# Mutating a minibinder against an SMI1/KNR4 family protein

Target, an SMI1/KNR4 family protein: MYDPAALEALVAPPSREVPPVDWQQLEERLEFALPLDYKWLVERYGPGSFGDFFRVFQPACQRQGIDLEYQHERTSWALEYLVERGHSLPRMPSELLAFGRSDNGDVAYWITSSSDDPNNWKVAVGEARGPLWEEFDGGVVEWLTAVLSRSYRVAIFPKDFPRRHPAFHPYDL

Starting binder: MLTRRERKRRKAKKALKANKKEKKRLAKKIAEMESSGSGSEEELQKAKNEHSATVVYIMYLKDKLQ

Co-folded model of the target and the binder:
């Protein structure tokens, strides 16, 4: 269960309106049902960066670097490429759905094999240029709230993230 | 004076240039190890892993600069 009020208290959402999303059509193309907390997060915040460091991928986004479908295709290709070249991954690429990326290129994923119910998917973070891997027993909003409040420290992320008063910086729609 | 966005973009371009150089360096290292038979199998595999990781990171940097 996620707590919208806790996240909004940490990081004020933008005052602009976020365009509505056709979730059914997106989910048909992805062949995944998506978690309700992610849908809320997208509709409340839209495209932008949390703490000037972490970006949550967005549906139907003109910015390919944060478009959910495009980044899913790109990250799946990258993981398969690494496996083909002999890298050992903690999770198989088919178990993962990328939902965000840090400024350093670290990727955050849902572990889709962790539950048949997307609302119970756990989170993982993989290091951009190394073997570090961390798993979190909670969804994207719970993870993001814990990270931004410093109640959970991602060892992969820089020690100075998040700064004392993190903000959300929206991108132009 | 550079904005925050311009500074981040400059940093990404610098990183892209450095990683393209590293990719070339690793490719040459791998080719030398394969042709000469020098180095252990572990050292060769480590170099190959670093090369493939660099390829993926370049992809990320190019996407970031789009």
């Amino acid at each position: 269960m996620y707590d919208p009020a806790a996240l909004e208290a940490l990081v004020a959402p933008p005052s602009r309106e976020v365009p509505p999303v056709d979730w059914q059509q997106l989910e048909e193309r992805l062949e995944f049902a998506l978690p309700l907390d992610y849908k809320w997060l997208v509709e409340r915040y839209g495209p932008g960066s949390f703490g000037d460091f972490f970006r949550v991928f967005q549906p139907a986004c003109q910015r390919q670097g944060i478009d959910l479908e495009y980044q899913h295709e790109r990250t799946s290709w990258a993981l398969e490429y690494l496996v083909e070249r002999g890298h050992s991954l903690p999770r198989m690429p088919s178990e993962l759905l990328a939902f965000g990326r840090s400024d350093n290129g670290d990727v955050a994923y849902w572990i889709t094999s962790s539950s048949d119910d997307p609302n119970n998917w756990k989170v993982a973070v993989g290091e951009a240029r190394g073997p570090l891997w961390e798993e979190f027993d909670g969804g994207v909003v719970e993870w993001l709230t814990a990270v931004l409040s410093r109640s959970y420290r991602v060892a992969i992320f820089p020690k100075d993230f998040p700064r004392r008063h993190p903000a959300f910086h929206p991108y132009d729609l | 004076m550079l904005t925050r966005r311009e500074r981040k973009r400059r940093k990404a371009k610098k990183a892209l240039k450095a990683n393209k150089k590293e990719k070339k360096r690793l490719a040459k290292k791998i080719a030398e190890m394969e042709s000469s038979g020098s180095g252990s199998e572990e050292e060769l595999q480590k170099a190959k892993n670093e090369h493939s990781a660099t390829v993926v990171y370049i992809m990320y940097l190019k996407d970031k600069l789009q």

Every structure and outcome here is a computed prediction, and none rests on a binding measurement.

## The ends of helix 2

The first design changes Q to L at position 66, in the binder's C-terminal loop, and this variant is predicted to bind the target far better. The glutamine only grazes target Q64, whereas leucine rests against both Q64 and Y70. A nonpolar side chain beside a tyrosine ring plausibly buries enough surface to secure this end of the binder, although a backbone hydrogen bond from binder N49 to target H87 is lost. The mutation is carried forward, and this design becomes the parent.

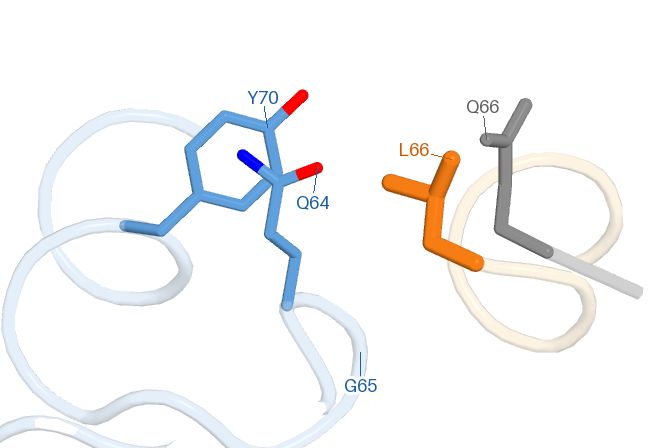
Q to L at position 66, with the old side chain in gray, the new one in orange, and target Q64, G65 and Y70 in blue. The close-ups each come from a single predicted structure, whose polar contacts are dashed; the text follows the consensus of the predictions, so the two can differ.

Next comes N to Y at position 49, in helix 2, and the predicted effect on binding is negligible. Asparagine lies against target H87. Tyrosine keeps that contact, reaches G130 and P131, and hydrogen-bonds to the G130 backbone. Binder S52, however, loses touch with target R85, so gains and losses may cancel. The parent stays.

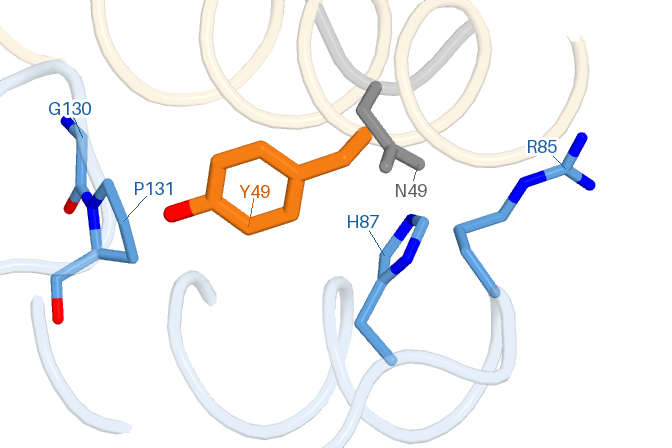
N to Y at position 49, with target R85, H87, G130 and P131.

A design carrying L to E at position 66 underperforms the parent in predicted binding. Glutamate finds no lasting partner where leucine lies against target Q64 and Y70. A charged group is costly to remove from water, which suggests that this patch is better covered by a hydrocarbon side chain. Leucine is retained.

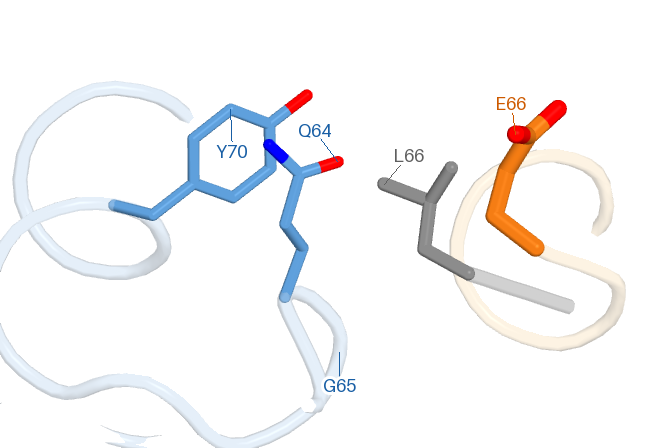
L to E at position 66, with target Q64, G65 and Y70.

## The target's loops and strands

The binder is altered by Y to S at position 60, in helix 2, and its modelled grip on the target stays much as it was. Tyrosine lies against target R101, N104 and G105 and hydrogen-bonds to the backbone of S102 and D103. Serine merely brushes R101. The contacts do not explain why so large a loss is tolerated, and the parent keeps its tyrosine.

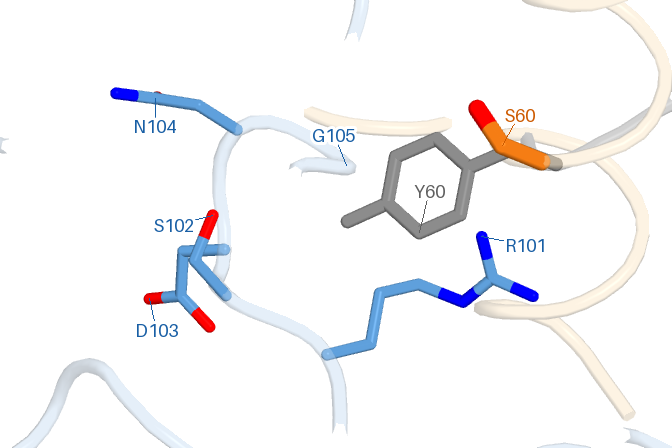
Y to S at position 60, with target R101, S102, D103, N104 and G105.

The variant with N to D at position 19, in helix 1, is expected to bind far worse. Asparagine hydrogen-bonds to target R129, but with aspartate the binder cannot be placed reliably on the target. A carboxylate ordinarily pairs well with arginine, so local chemistry offers no clear reason. The mutation is set aside.

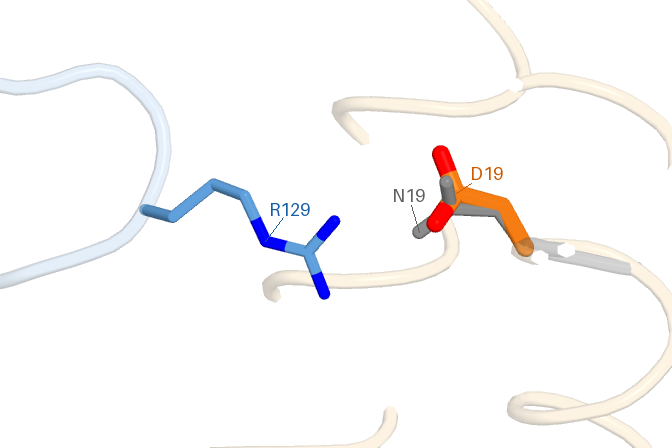
N to D at position 19, overlaid on the parent's pose, with target R129.

For R to Y at position 4, also in helix 1, the prediction is reduced binding. Arginine lies against target D52 and H169, forming a salt bridge with the first and a hydrogen bond with the second. Tyrosine still touches and hydrogen-bonds to D52, but gives up H169 and the charge pairing. Its rigid, bulky ring may be a poor fit for this polar spot. Arginine remains.

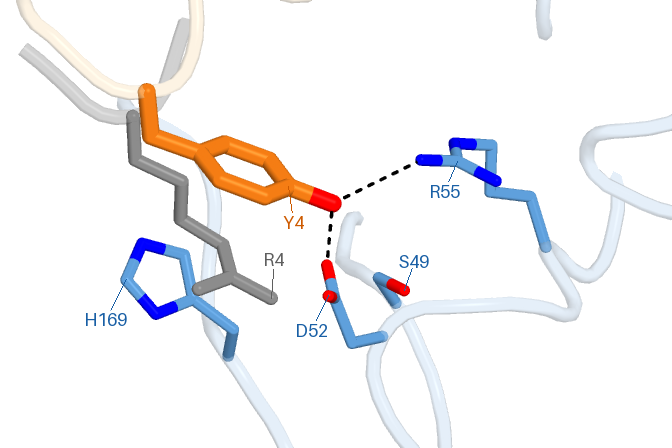
R to Y at position 4, with target S49, D52, R55 and H169.

## The target's helical face

With M to I at position 59, in helix 2, the design falls short of the parent in computed binding. Methionine stretches across target R74, W77 and A78, whereas isoleucine only skims R74 and W77. Both are hydrophobic, so the likely difference is shape, since isoleucine is shorter and branches close to the backbone. A new hydrogen bond from binder D63 to target Y70 does not make up the loss, and methionine stays.

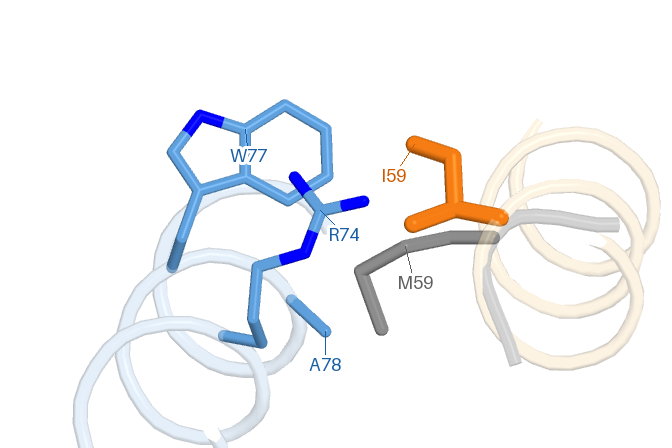
M to I at position 59, with target R74, W77 and A78.

One helical turn along, the binder receives D to F at position 63, and its predicted hold loosens. Aspartate sits against target R74 and forms a salt bridge with it. Phenylalanine touches Y70, Q71, R74 and R101, but cannot pair with a charge, and binder L66 loses its contact with Y70. The wider footprint seems to come at the expense of more useful interactions, so the parent is kept.

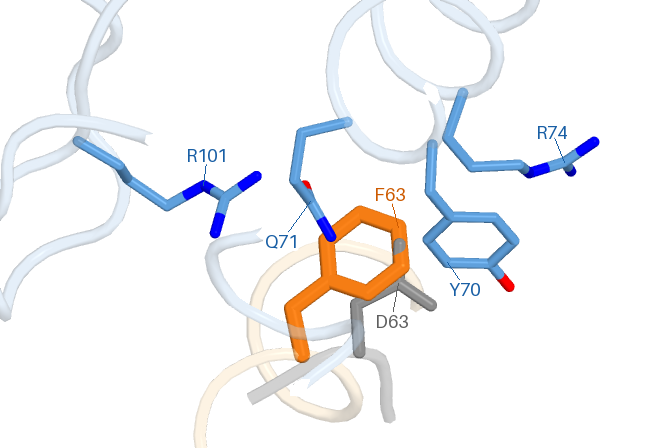
D to F at position 63, with target Y70, Q71, R74 and R101.

The variant bearing V to T at position 56, in helix 2, probably binds far worse, according to the model. Valine nestles among target A78, Y81 and L82, and the threonine design has no dependable bound arrangement. These side chains have nearly the same shape, with a hydroxyl replacing a methyl. The likely penalty is therefore the burial of a polar group in a hydrophobic patch. Valine is retained.

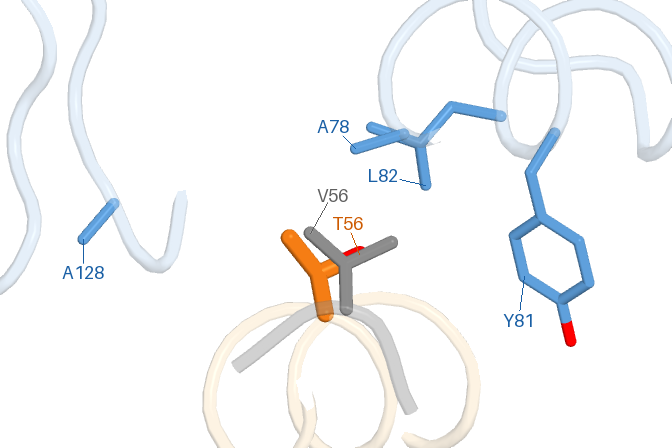
V to T at position 56, overlaid on the parent's pose, with target A78, Y81, L82 and A128.

The next mutation is D to S at position 63, and the forecast is a large drop in binding. The model no longer settles on a convincing complex. Serine cannot reproduce aspartate's salt bridge to target R74, and it lacks the broad surface that may partly compensate in the phenylalanine design. Aspartate remains.

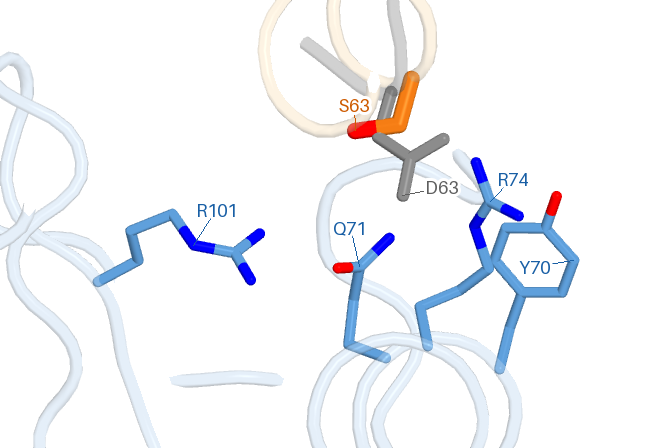
D to S at position 63, overlaid on the parent's pose, with target Y70, Q71, R74 and R101.

## Polar contacts around the interface

A binder carrying S to V at position 52, in helix 2, trails the parent in predicted binding. Both side chains touch target Y81 and R85, but only serine hydrogen-bonds to H87. The hydroxyl thus appears to be worth more here than extra nonpolar bulk, the reverse of the preference at position 56. Serine stays.

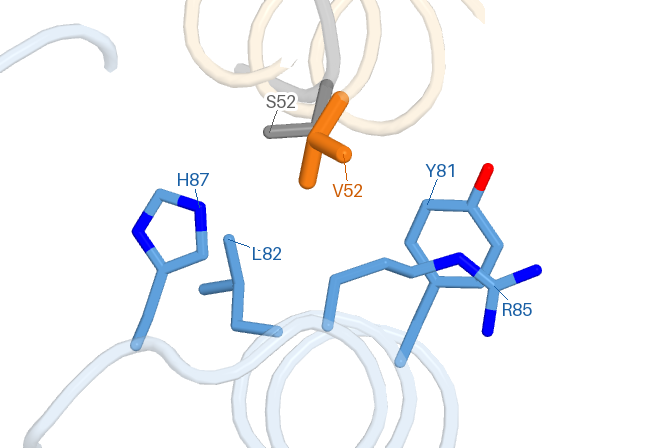
S to V at position 52, with target Y81, L82, R85 and H87.

The binder is changed by N to K at position 49, and its computed grip weakens greatly. Asparagine rests against target H87, while the lysine design yields no trustworthy placement. Size alone is an unlikely cause, because tyrosine is tolerated. A positive charge near target R85 may be unwelcome, although there is no reliable structure to confirm this. The mutation is dropped.

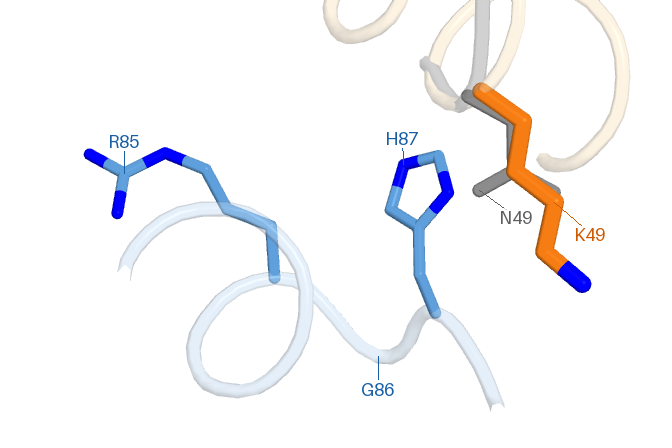
N to K at position 49, overlaid on the parent's pose, with target R85, G86 and H87.

The variant with R to N at position 4 is predicted to bind about as well as the parent. Asparagine hydrogen-bonds to target D52 but gives up arginine's salt bridge and its contacts with H169. Tyrosine loses these too and fares worse, so its penalty more likely reflects bulk or shape than missing charge. The parent is unchanged.

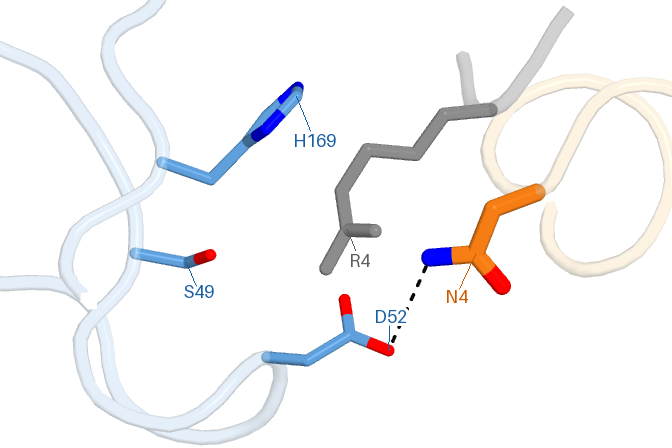
R to N at position 4, with target S49, D52 and H169.

For D to E at position 63, the calculation points to sharply reduced binding. Glutamate preserves the salt bridge to target R74 and adds contact and a hydrogen bond with Y70, while binder N49 regains its backbone hydrogen bond to target H87. However, binder L66 comes away from target Q64 and Y70, and binder M59 from target A78. One extra methylene apparently shifts the neighboring residues out of place. Aspartate is kept, seemingly for its length as well as its charge.

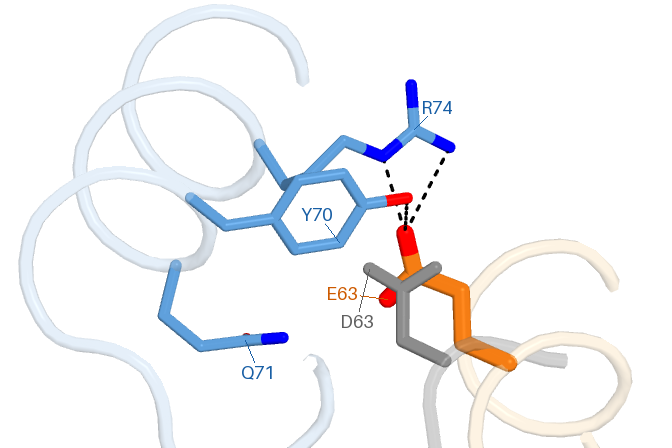
D to E at position 63, with target Y70, Q71 and R74.

## The loops around target H87, R129 and D103

The design carrying N to H at position 49 outperforms the parent in predicted binding. Asparagine simply lies against target H87, whereas histidine also hydrogen-bonds to it through both side chain and backbone. A compact, largely neutral ring that can donate or accept a hydrogen bond appears to suit this site better than tyrosine or lysine. This design, with H49 and L66, becomes the parent.

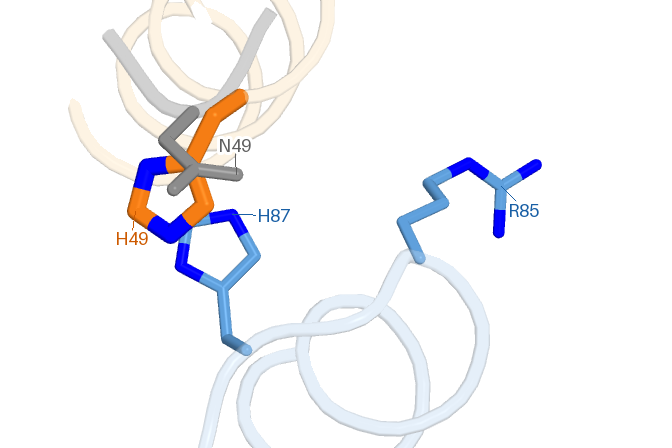
N to H at position 49, with target R85 and H87.

The new parent is altered by N to D at position 19, and its expected hold on the target is essentially unchanged. Here asparagine makes only a glancing contact with target R129. Aspartate forms a salt bridge with it, and binder Y57 gains a hydrogen bond to the backbone of target N104, without net benefit. The same mutation fares far worse in the earlier parent, so its effect may depend on the surrounding sequence, or that prediction may be fragile. Asparagine stays.

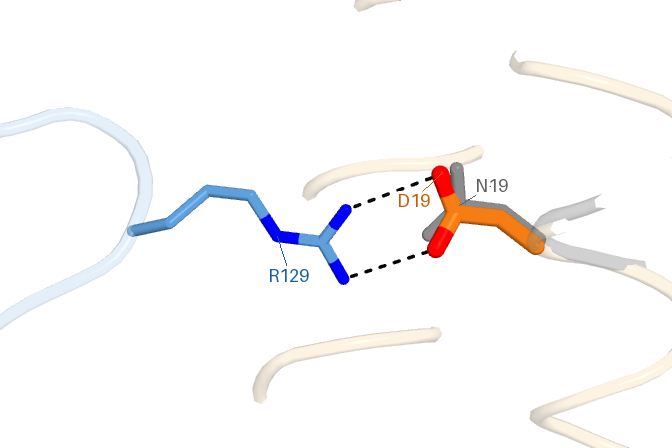
N to D at position 19, with target R129.

The variant with A to H at position 53, in helix 2, should bind about equally well, by prediction. Alanine scarcely reaches target L82 and H87, while histidine lies against both and extends to R129 and G130. Binder H49 loses its backbone hydrogen bond to target H87, so filling this space may trade one interaction for another. Alanine is retained.

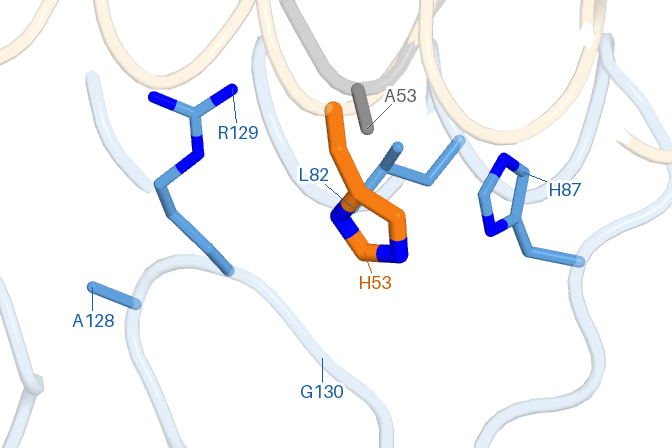
A to H at position 53, with target L82, H87, A128, R129 and G130.

For K to L at position 64, in helix 2, the prediction is enhanced binding. Lysine hydrogen-bonds to the backbone of target D103, whereas leucine rests against R101 and D103. Further contacts appear between binder K8 and target D52, binder Y60 and target A78, and binder D63 and target Q71. Leucine may help by covering the nonpolar portions of charged side chains and by removing a positive charge near R101. The mutation is carried forward.

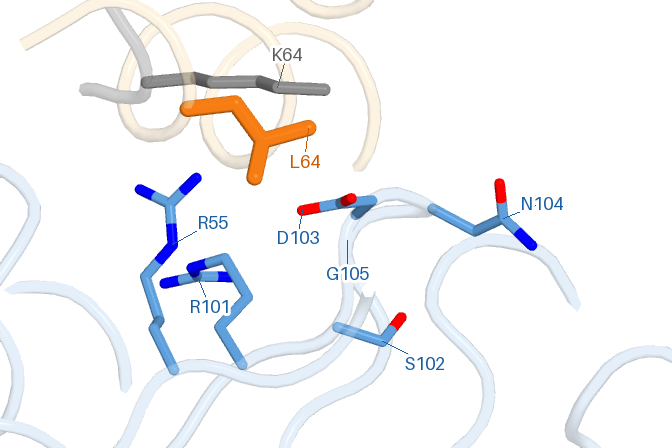
K to L at position 64, with target R55, R101, S102, D103, N104 and G105.

## What the target asks of a binder

The best design combines Q to L at position 66, N to H at position 49 and K to L at position 64. It is predicted to bind far better than the starting binder, with a confidently modelled interface.

Final binder: MLTRRERKRRKAKKALKANKKEKKRLAKKIAEMESSGSGSEEELQKAKHEHSATVVYIMYLKDLLL

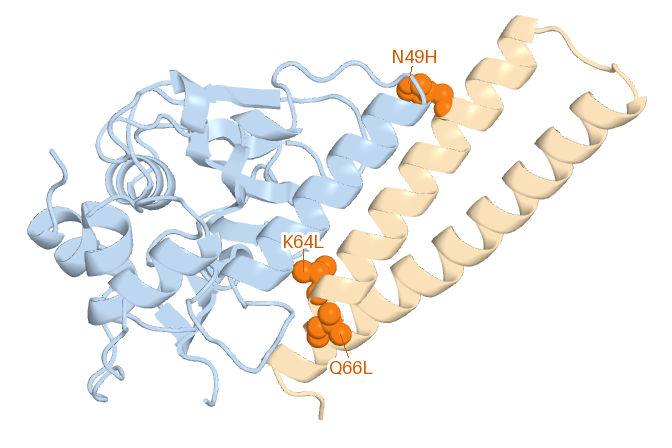
The whole final complex, with the target in pale blue, the binder in pale orange and the side chains that differ from the start as orange spheres.

The predictions favor a hydrophobic center on the binder's helix 2. Position 56 calls for a nonpolar side chain, valine, against target A78, Y81 and L82, and position 59 for methionine's flexible reach toward R74, W77 and A78. At the C-terminal end, they favor leucine at position 64 against target R101 and D103, and at position 66 against Q64 and Y70.

The favored polar residues are closely fitted to their partners. Binder D63 supplies a short acidic side chain for target R74 and, in the final model, R101. Binder S52 and H49 supply hydrogen bonds to target H87. In helix 1, binder R4 and K8 pair with the target's acidic loop residues, although asparagine serves about equally at position 4 and position 8 is untested. Positions 53 and 60 each tolerate a large change in size without predicted gain.

The predictions argue against a buried hydroxyl at position 56, early branching at 59, lysine at 49, glutamate at 66, tyrosine at 4 and loss of the hydroxyl at 52. Aspartate at 19 is neutral at best. At position 63, even a replacement of the same charge is disfavored, and added contacts are a poor bargain when they pull L66 away from the target.